Engineer: The target is an HPt domain-containing protein from Amylibacter, possibly a single domain of it: MIDWAQIQQLEQDVGTEDLAEVTEVFLEEVDQAIDALRGVASLPNSDMASALHFLKGSAANLGFVQFANLCSDGEQLANNGASDAVKLEEIIATYDQSKHQFISQASNHCGLDFK

The starting design is a 94-residue minibinder: DEQRRRIEEAVRRVLARLEPDDRGADRLEERYERVYARLRRNGASRTPVRIEFLAARRALREGRREEAFELLVELFGRYLSGEAAEEVLRELER

A model of the two together, with the target as the first chain:
Amino acid sequence: MIDWAQIQQLEQDVGTEDLAEVTEVFLEEVDQAIDALRGVASLPNSDMASALHFLKGSAANLGFVQFANLCSDGEQLANNGASDAVKLEEIIATYDQSKHQFISQASNHCGLDFK
Amino acid sequence: DEQRRRIEEAVRRVLARLEPDDRGADRLEERYERVYARLRRNGASRTPVRIEFLAARRALREGRREEAFELLVELFGRYLSGEAAEEVLRELER
């Protein structure tokens, strides 16, 4: 679910302290957006496309590749007028799983230390 | 194109005023919130903008002015088009 090589490259690019800041920015921003989608059955096409585009853009930078791919697929559906076909529950569950994997395994791959 | 050239000129002007050390990096950081606020209006997400801005700041802090230039030009080129570019570049230069 996580591309750790991408995260390690990011750590090299910005340094460990800044990686920690980026991670906090990412988790806060995406947790809030995901929480807003919990229990939502559907959204208008443009609202769905906007939400998934935002999530995709954020996730791709932290190696959340499986989640980002699902967001991309959902965005395409919404752009084609099929937002009711978007599997939001699957997208949300994949984020939750990816986040737990990221938090539990990060110290094995980079300098991040979660509490 | 013309927009890319304007971005390059604005970024070069700002970086020419900033020392390639801790002080210049801190002065670049002072611009972040205003610049992000404008990029947000153009569809930018917080995470990727912060990543690129931090990378540019670190490059400047470590004396790599040309790398900081390339990173900022690429960041603004990704999100700016037309009239919106003027506002973001103005905030960058403040």
């Amino acid at each position: 679910m996580i591309d750790w090589a991408q995260i390690q490259q990011l750590e090299q690019d910005v340094g460990t302290e800044d990686l920690a800041e980026v991670t906090e920015v990412f988790l806060e921003e995406v947790d809030q957006a995901i929480d807003a989608l919990r229990g939502v059955a559907s959204l208008p096409n443009s609202d769905m496309a906007s939400a998934l585009h935002f999530l995709k853009g954020s996730a791709a930078n932290l190696g959340f590749v499986q989640f980002a791919n699902l967001c991309s697929d959902g965005e395409q559906l919404a752009n084609n007028g099929a937002s009711d076909a978007v599997k939001l529950e699957e997208i949300i569950a994949t984020y939750d799983q990816s986040k737990h994997q990221f938090i539990s395994q990060a110290s094995n791959h980079c300098g991040l230390d979660f509490k | 194109d013309e927009q890319r050239r304007r971005i390059e000129e604005a970024v070069r002007r700002v970086l020419a005023r900033l020392e390639p050390d801790d002080r210049g990096a801190d002065r670049l950081e002072e611009r972040y919130e205003r610049v992000y606020a404008r990029l947000r209006r153009n569809g930018a997400s917080r995470t990727p903008v912060r990543i690129e801005f931090l990378a540019a700041r670190r490059a400047l802090r470590e004396g790599r002015r040309e790398e900081a230039f390339e990173l900022l030009v690429e960041l603004f080129g990704r999100y700016l088009s037309g009239e919106a570019a003027e506002e973001v570049l103005r905030e960058l230069e403040r």

Where do they meet?

Analyst: On a helical surface of the target, where nonpolar Leu10, Val14, Val22, Val25, Phe26 and Phe54 lie alongside acidic Asp13, Asp18, Glu21 and Glu29. The binder mainly uses helix 3, with Ser45 in the preceding loop. All structures and effects on binding here are computational predictions, not measurements.

Engineer: With that design as the parent, what do T47Q and R57L in helix 3 do?

Analyst: Predicted affinity is lower. In the parent, Thr47 rests against target Phe26 and hydrogen-bonds to target Glu29, while Arg57 forms a salt bridge with target Asp18. The mutant cannot be placed reliably, so its contacts are unknown.

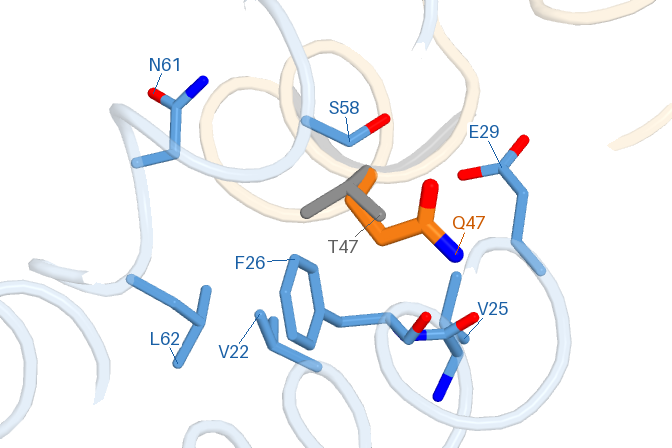
T47Q overlaid on the parent's pose near target Phe26 and Glu29, with the old side chain gray, the new one orange and target residues blue. Here and below, any dashes link polar atoms that lie close in one sampled model; the text goes by what most predictions agree on, which may be fewer bonds.

Engineer: What about L54T with R57E?

Analyst: This is expected to be a weaker binder. Binder Leu54 and Arg57 both meet target Asp18 in the parent. A glutamate might repel that acid, but the new pose is uncertain and neither mutation is isolated.

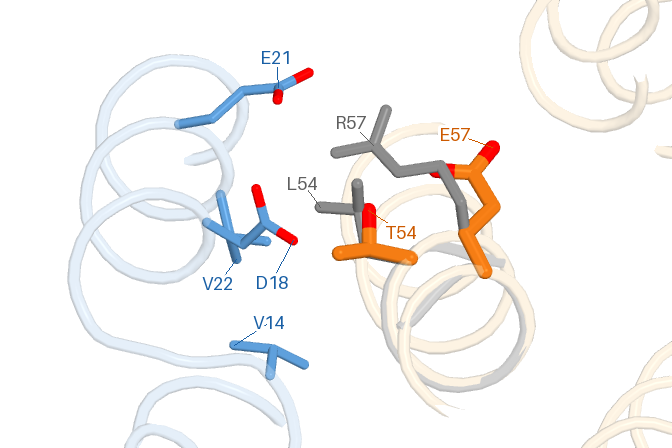
L54T and R57E overlaid on the parent's pose near target Val14, Asp18 and Glu21.

Engineer: And L54V with R58N?

Analyst: The modelled interaction gets weaker. The parent's Leu54 lies against target Asp18, and its Arg58 against target Val14. Shorter side chains may not reach them, though there is no dependable pose to check.

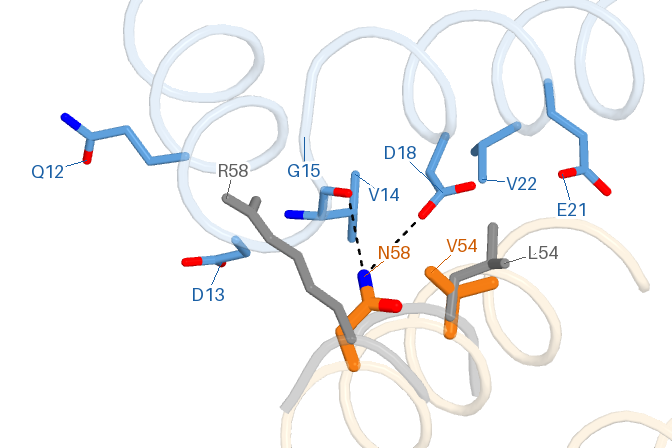
L54V and R58N beside target Asp13, Val14 and Asp18.

Engineer: How do S45D and T47V fare?

Analyst: Predicted affinity is about the same, so the parent stays. Binder Asp45 only grazes target Phe54, where serine packs. Binder Val47 trades threonine's hydrogen bonds to target Glu29 for packing against target Val25, Phe26 and Ser58, and binder Arg46 gains a salt bridge to that glutamate. The gains and losses may cancel.

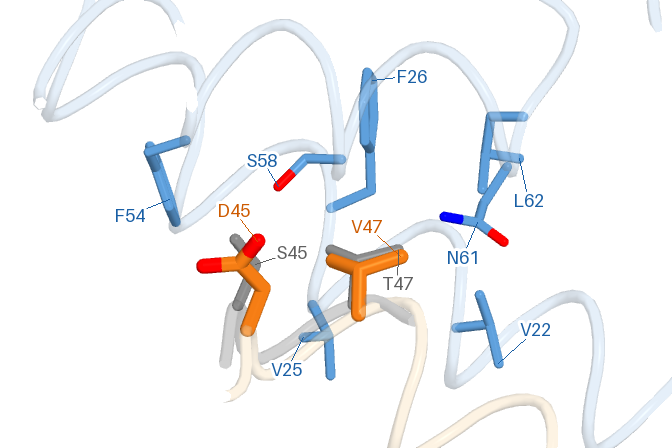
S45D and T47V near target Val25, Phe26, Phe54 and Ser58.

Engineer: What does T47Q do alone?

Analyst: It is expected to reduce affinity, and no reliable pose emerges. Since valine is tolerated alongside S45D, the space by target Phe26 may suit a compact, branched side chain better than a long glutamine.

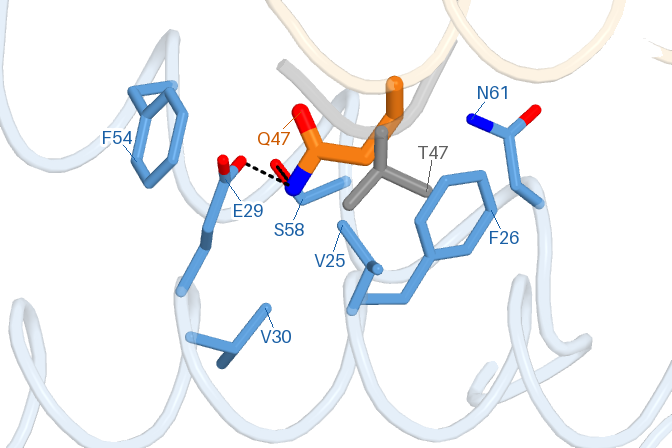
T47Q near target Phe26, Glu29 and Ser58.

Engineer: What about E52Y, also in helix 3?

Analyst: Predicted affinity is much higher, and this mutant becomes the parent. Neither glutamate nor tyrosine holds a steady target contact here, so direct contacts don't explain it. Binder Ser45 gains a hydrogen bond to target Ser58, which may reflect better seating of the helix.

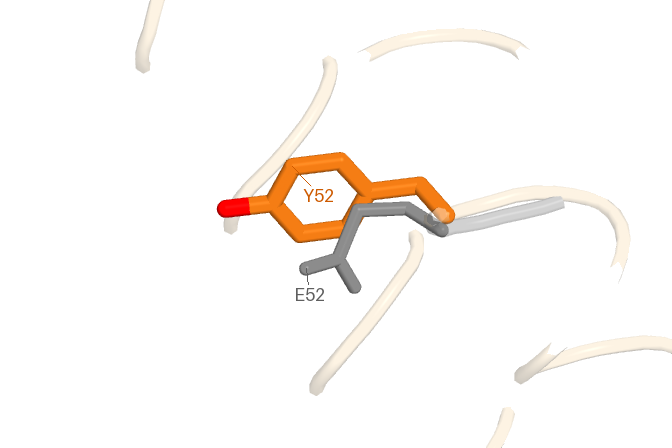
E52Y, with no target residue close enough to be drawn.

Engineer: And A55R with R78Q?

Analyst: This is expected to be a stronger binder, and both mutations carry forward. Binder Ala55 hardly reaches the target, whereas Arg55 lies against target Leu10 and pairs with target Asp13. Binder Arg58 also gains a hydrogen bond to that aspartate's backbone. In binder helix 4, position 78 loses a faint contact with target Asn61. Arginine's long stem and charged tip plausibly suit the mixed surface, but its contribution isn't isolated.

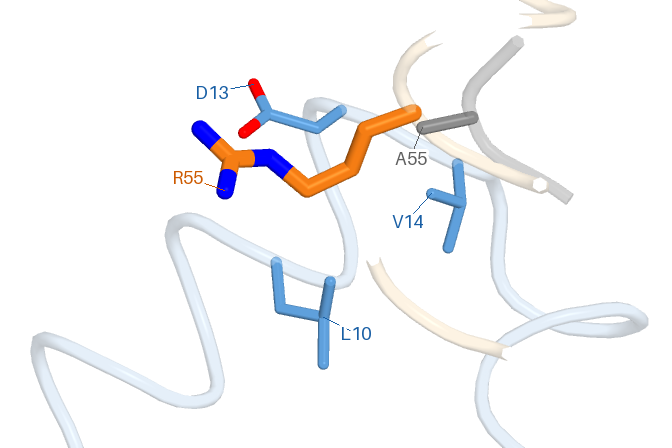
A55R beside target Leu10, Asp13 and Val14.

Engineer: What happens with R50K?

Analyst: The modelled interaction gets much weaker. Lysine keeps arginine's salt bridge to target Glu21, but binder Leu54 loses its packing against target Val14, as does binder Arg55 against target Leu10. Charge alone seems insufficient, and arginine's reach may help position helix 3.

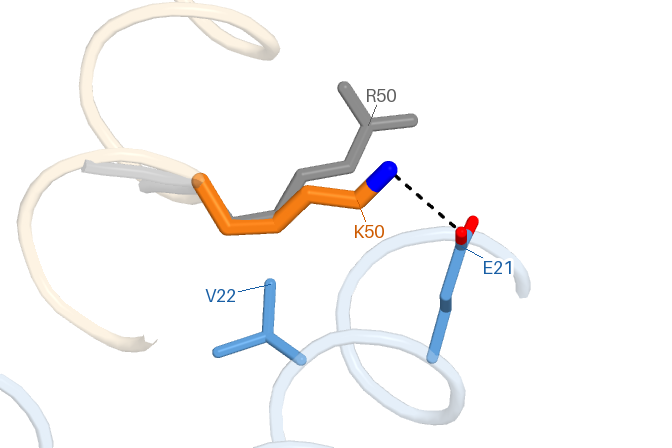
R50K beside target Glu21 and Val22.

Engineer: How about L54M with R58A?

Analyst: The pair is expected to enhance affinity, giving a new parent. Binder Met54 keeps leucine's contacts with target Val14 and Asp18 and adds target Glu21 and Val22. Binder Arg50 now meets that Val22 too. Binder Ala58 gives up arginine's packing and hydrogen bond at target Asp13. Flexible methionine may cover enough surface to outweigh that loss, though the two effects can't be separated.

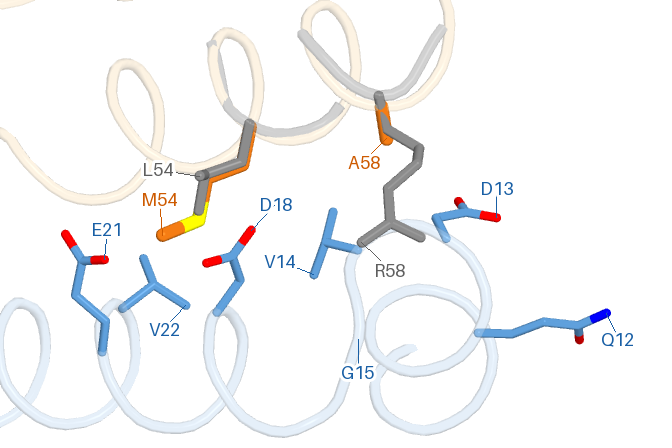
L54M and R58A near target Asp13, Val14, Asp18, Glu21 and Val22.

Engineer: What do G43M, in the loop, and M54R do?

Analyst: Predicted affinity is far lower, with no trustworthy pose. The parent's Gly43 only skims target His53 and Phe54. Replacing it may strain the loop, or arginine may fit poorly where methionine covers the target's valines.

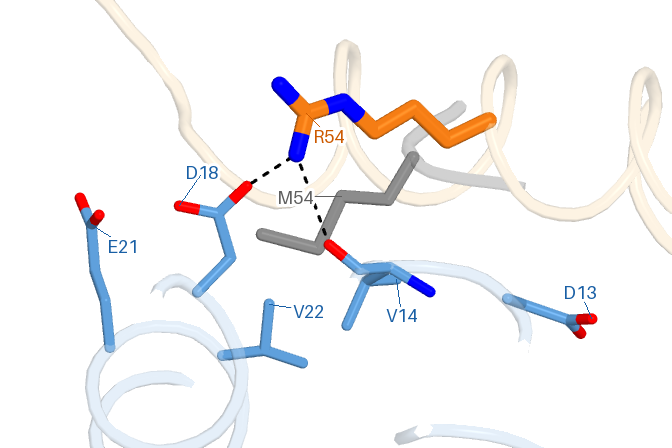
M54R near target Val14, Asp18, Glu21 and Val22.

Engineer: And R57W?

Analyst: It underperforms the parent by a wide margin in silico. The salt bridge to target Asp18 disappears, and the bulky tryptophan makes only glancing contact with that residue.

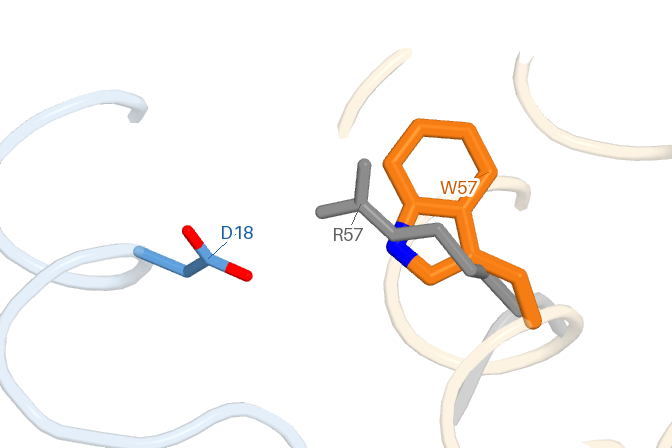
R57W beside target Asp18.

Engineer: What about I51H with M54N?

Analyst: This is expected to be a much weaker binder. The parent's Ile51 nestles against target Leu10, Val22 and Asn61, with its Met54 one turn along. Polar replacements probably suit this largely greasy patch poorly, but the mutant's placement is too uncertain to tell.

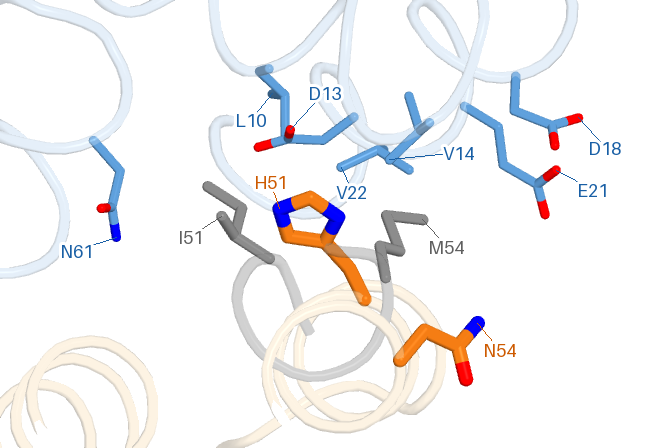
I51H and M54N near target Leu10, Val14, Val22 and Asn61.

Engineer: How does R57Q compare?

Analyst: The modelled interaction is essentially unchanged, and the parent keeps Arg57. Glutamine loses the bridge to target Asp18 and makes no steady contact. That bridge therefore looks dispensable in this parent, and tryptophan's penalty more likely comes from its bulk or nonpolar character.

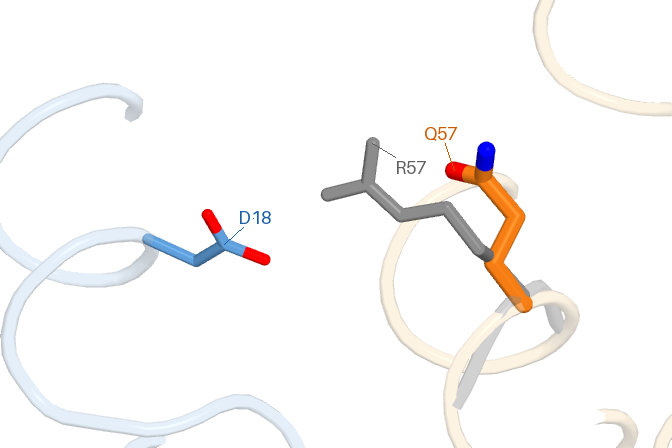
R57Q beside target Asp18.

Engineer: What does R50Y do?

Analyst: It is expected to reduce affinity sharply. Tyrosine lies against target Glu21, Val22 and Val25, but a hydrogen bond replaces the salt bridge to that glutamate, and binder Met54 stops packing against it. Taken with lysine, this suggests that the position needs both arginine's charge and its shape.

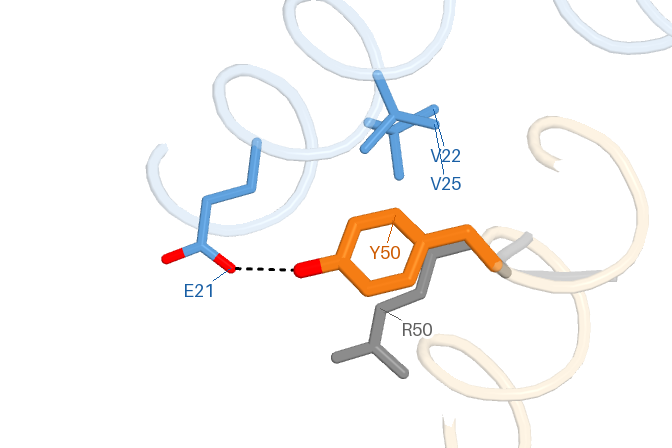
R50Y beside target Glu21, Val22 and Val25.

Engineer: And G43Y with I51T?

Analyst: The modelled interaction gets far weaker, leaving no clear pose. Threonine offers less nonpolar surface than isoleucine to target Leu10 and Val22, while tyrosine may crowd the binder's loop near target His53 and Phe54. Either could be responsible.

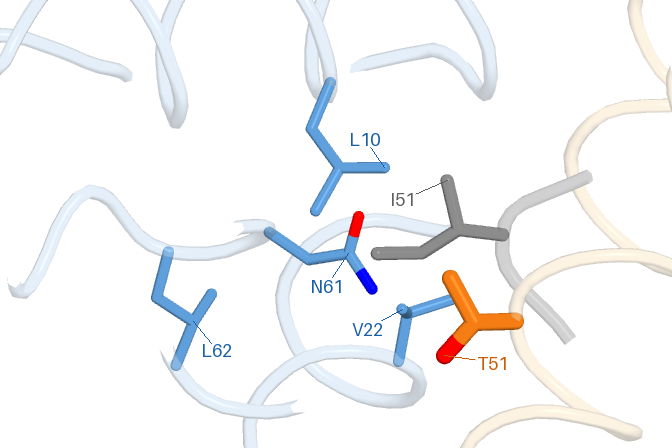
I51T near target Leu10, Val22 and Asn61.

Engineer: What about Y52Q?

Analyst: Predicted affinity is much lower. In this parent Tyr52 just brushes target Asn61, and glutamine has no steady contact, so the contacts explain little. Both glutamate and neutral glutamine fare far worse than tyrosine, which suggests that removing charge isn't enough. The ring may support the binder's own structure.

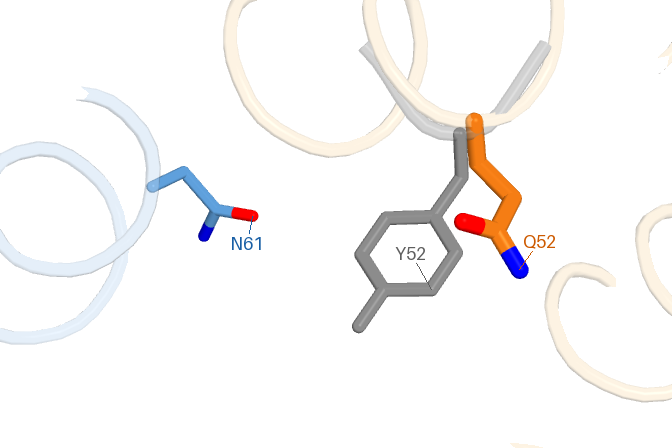
Y52Q near target Asn61.

Engineer: Which design comes out best overall?

Analyst: The one carrying E52Y, L54M, A55R, R58A and R78Q, which far outperforms the starting design in silico: DEQRRRIEEAVRRVLARLEPDDRGADRLEERYERVYARLRRNGASRTPVRIYFMRARAALREGRREEAFELLVELFGQYLSGEAAEEVLRELER

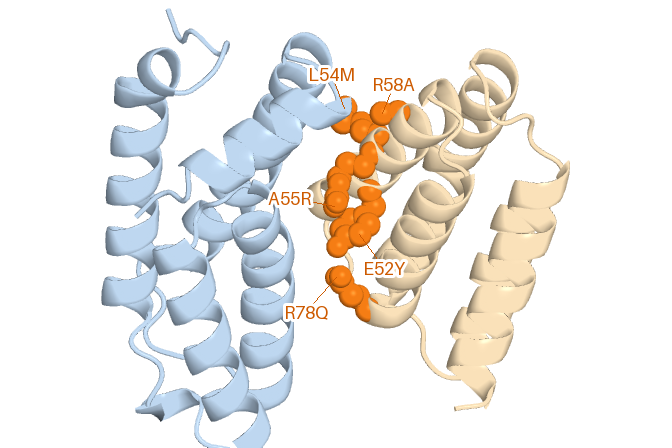
The final complex, with the target pale blue, the binder pale orange and side chains that differ from the start as orange spheres.

Engineer: So what does this target want from a binder?

Analyst: The predictions favor a helix with a nonpolar center and arginines that reach the neighboring acids. Binder Ile51 and Met54 cover target Leu10, Val14 and Val22, while binder Arg50 and Arg55 pair with target Glu21 and Asp13, respectively. At the helix's start, compact Thr47 meets target Phe26 and Glu29, and the loop's small, polar Ser45 hydrogen-bonds to target Ser58 and the backbone of target Phe54. Tyrosine is strongly favored at binder position 52 despite its scant contact, whereas position 57 accepts arginine or glutamine.

In the binder, the predictions argue against lysine or tyrosine at 50, glutamine at 47 or 52, and tryptophan at 57. Polar residues at 51 or 54 and large ones at 43 also look unfavorable, though that evidence comes only from paired mutations.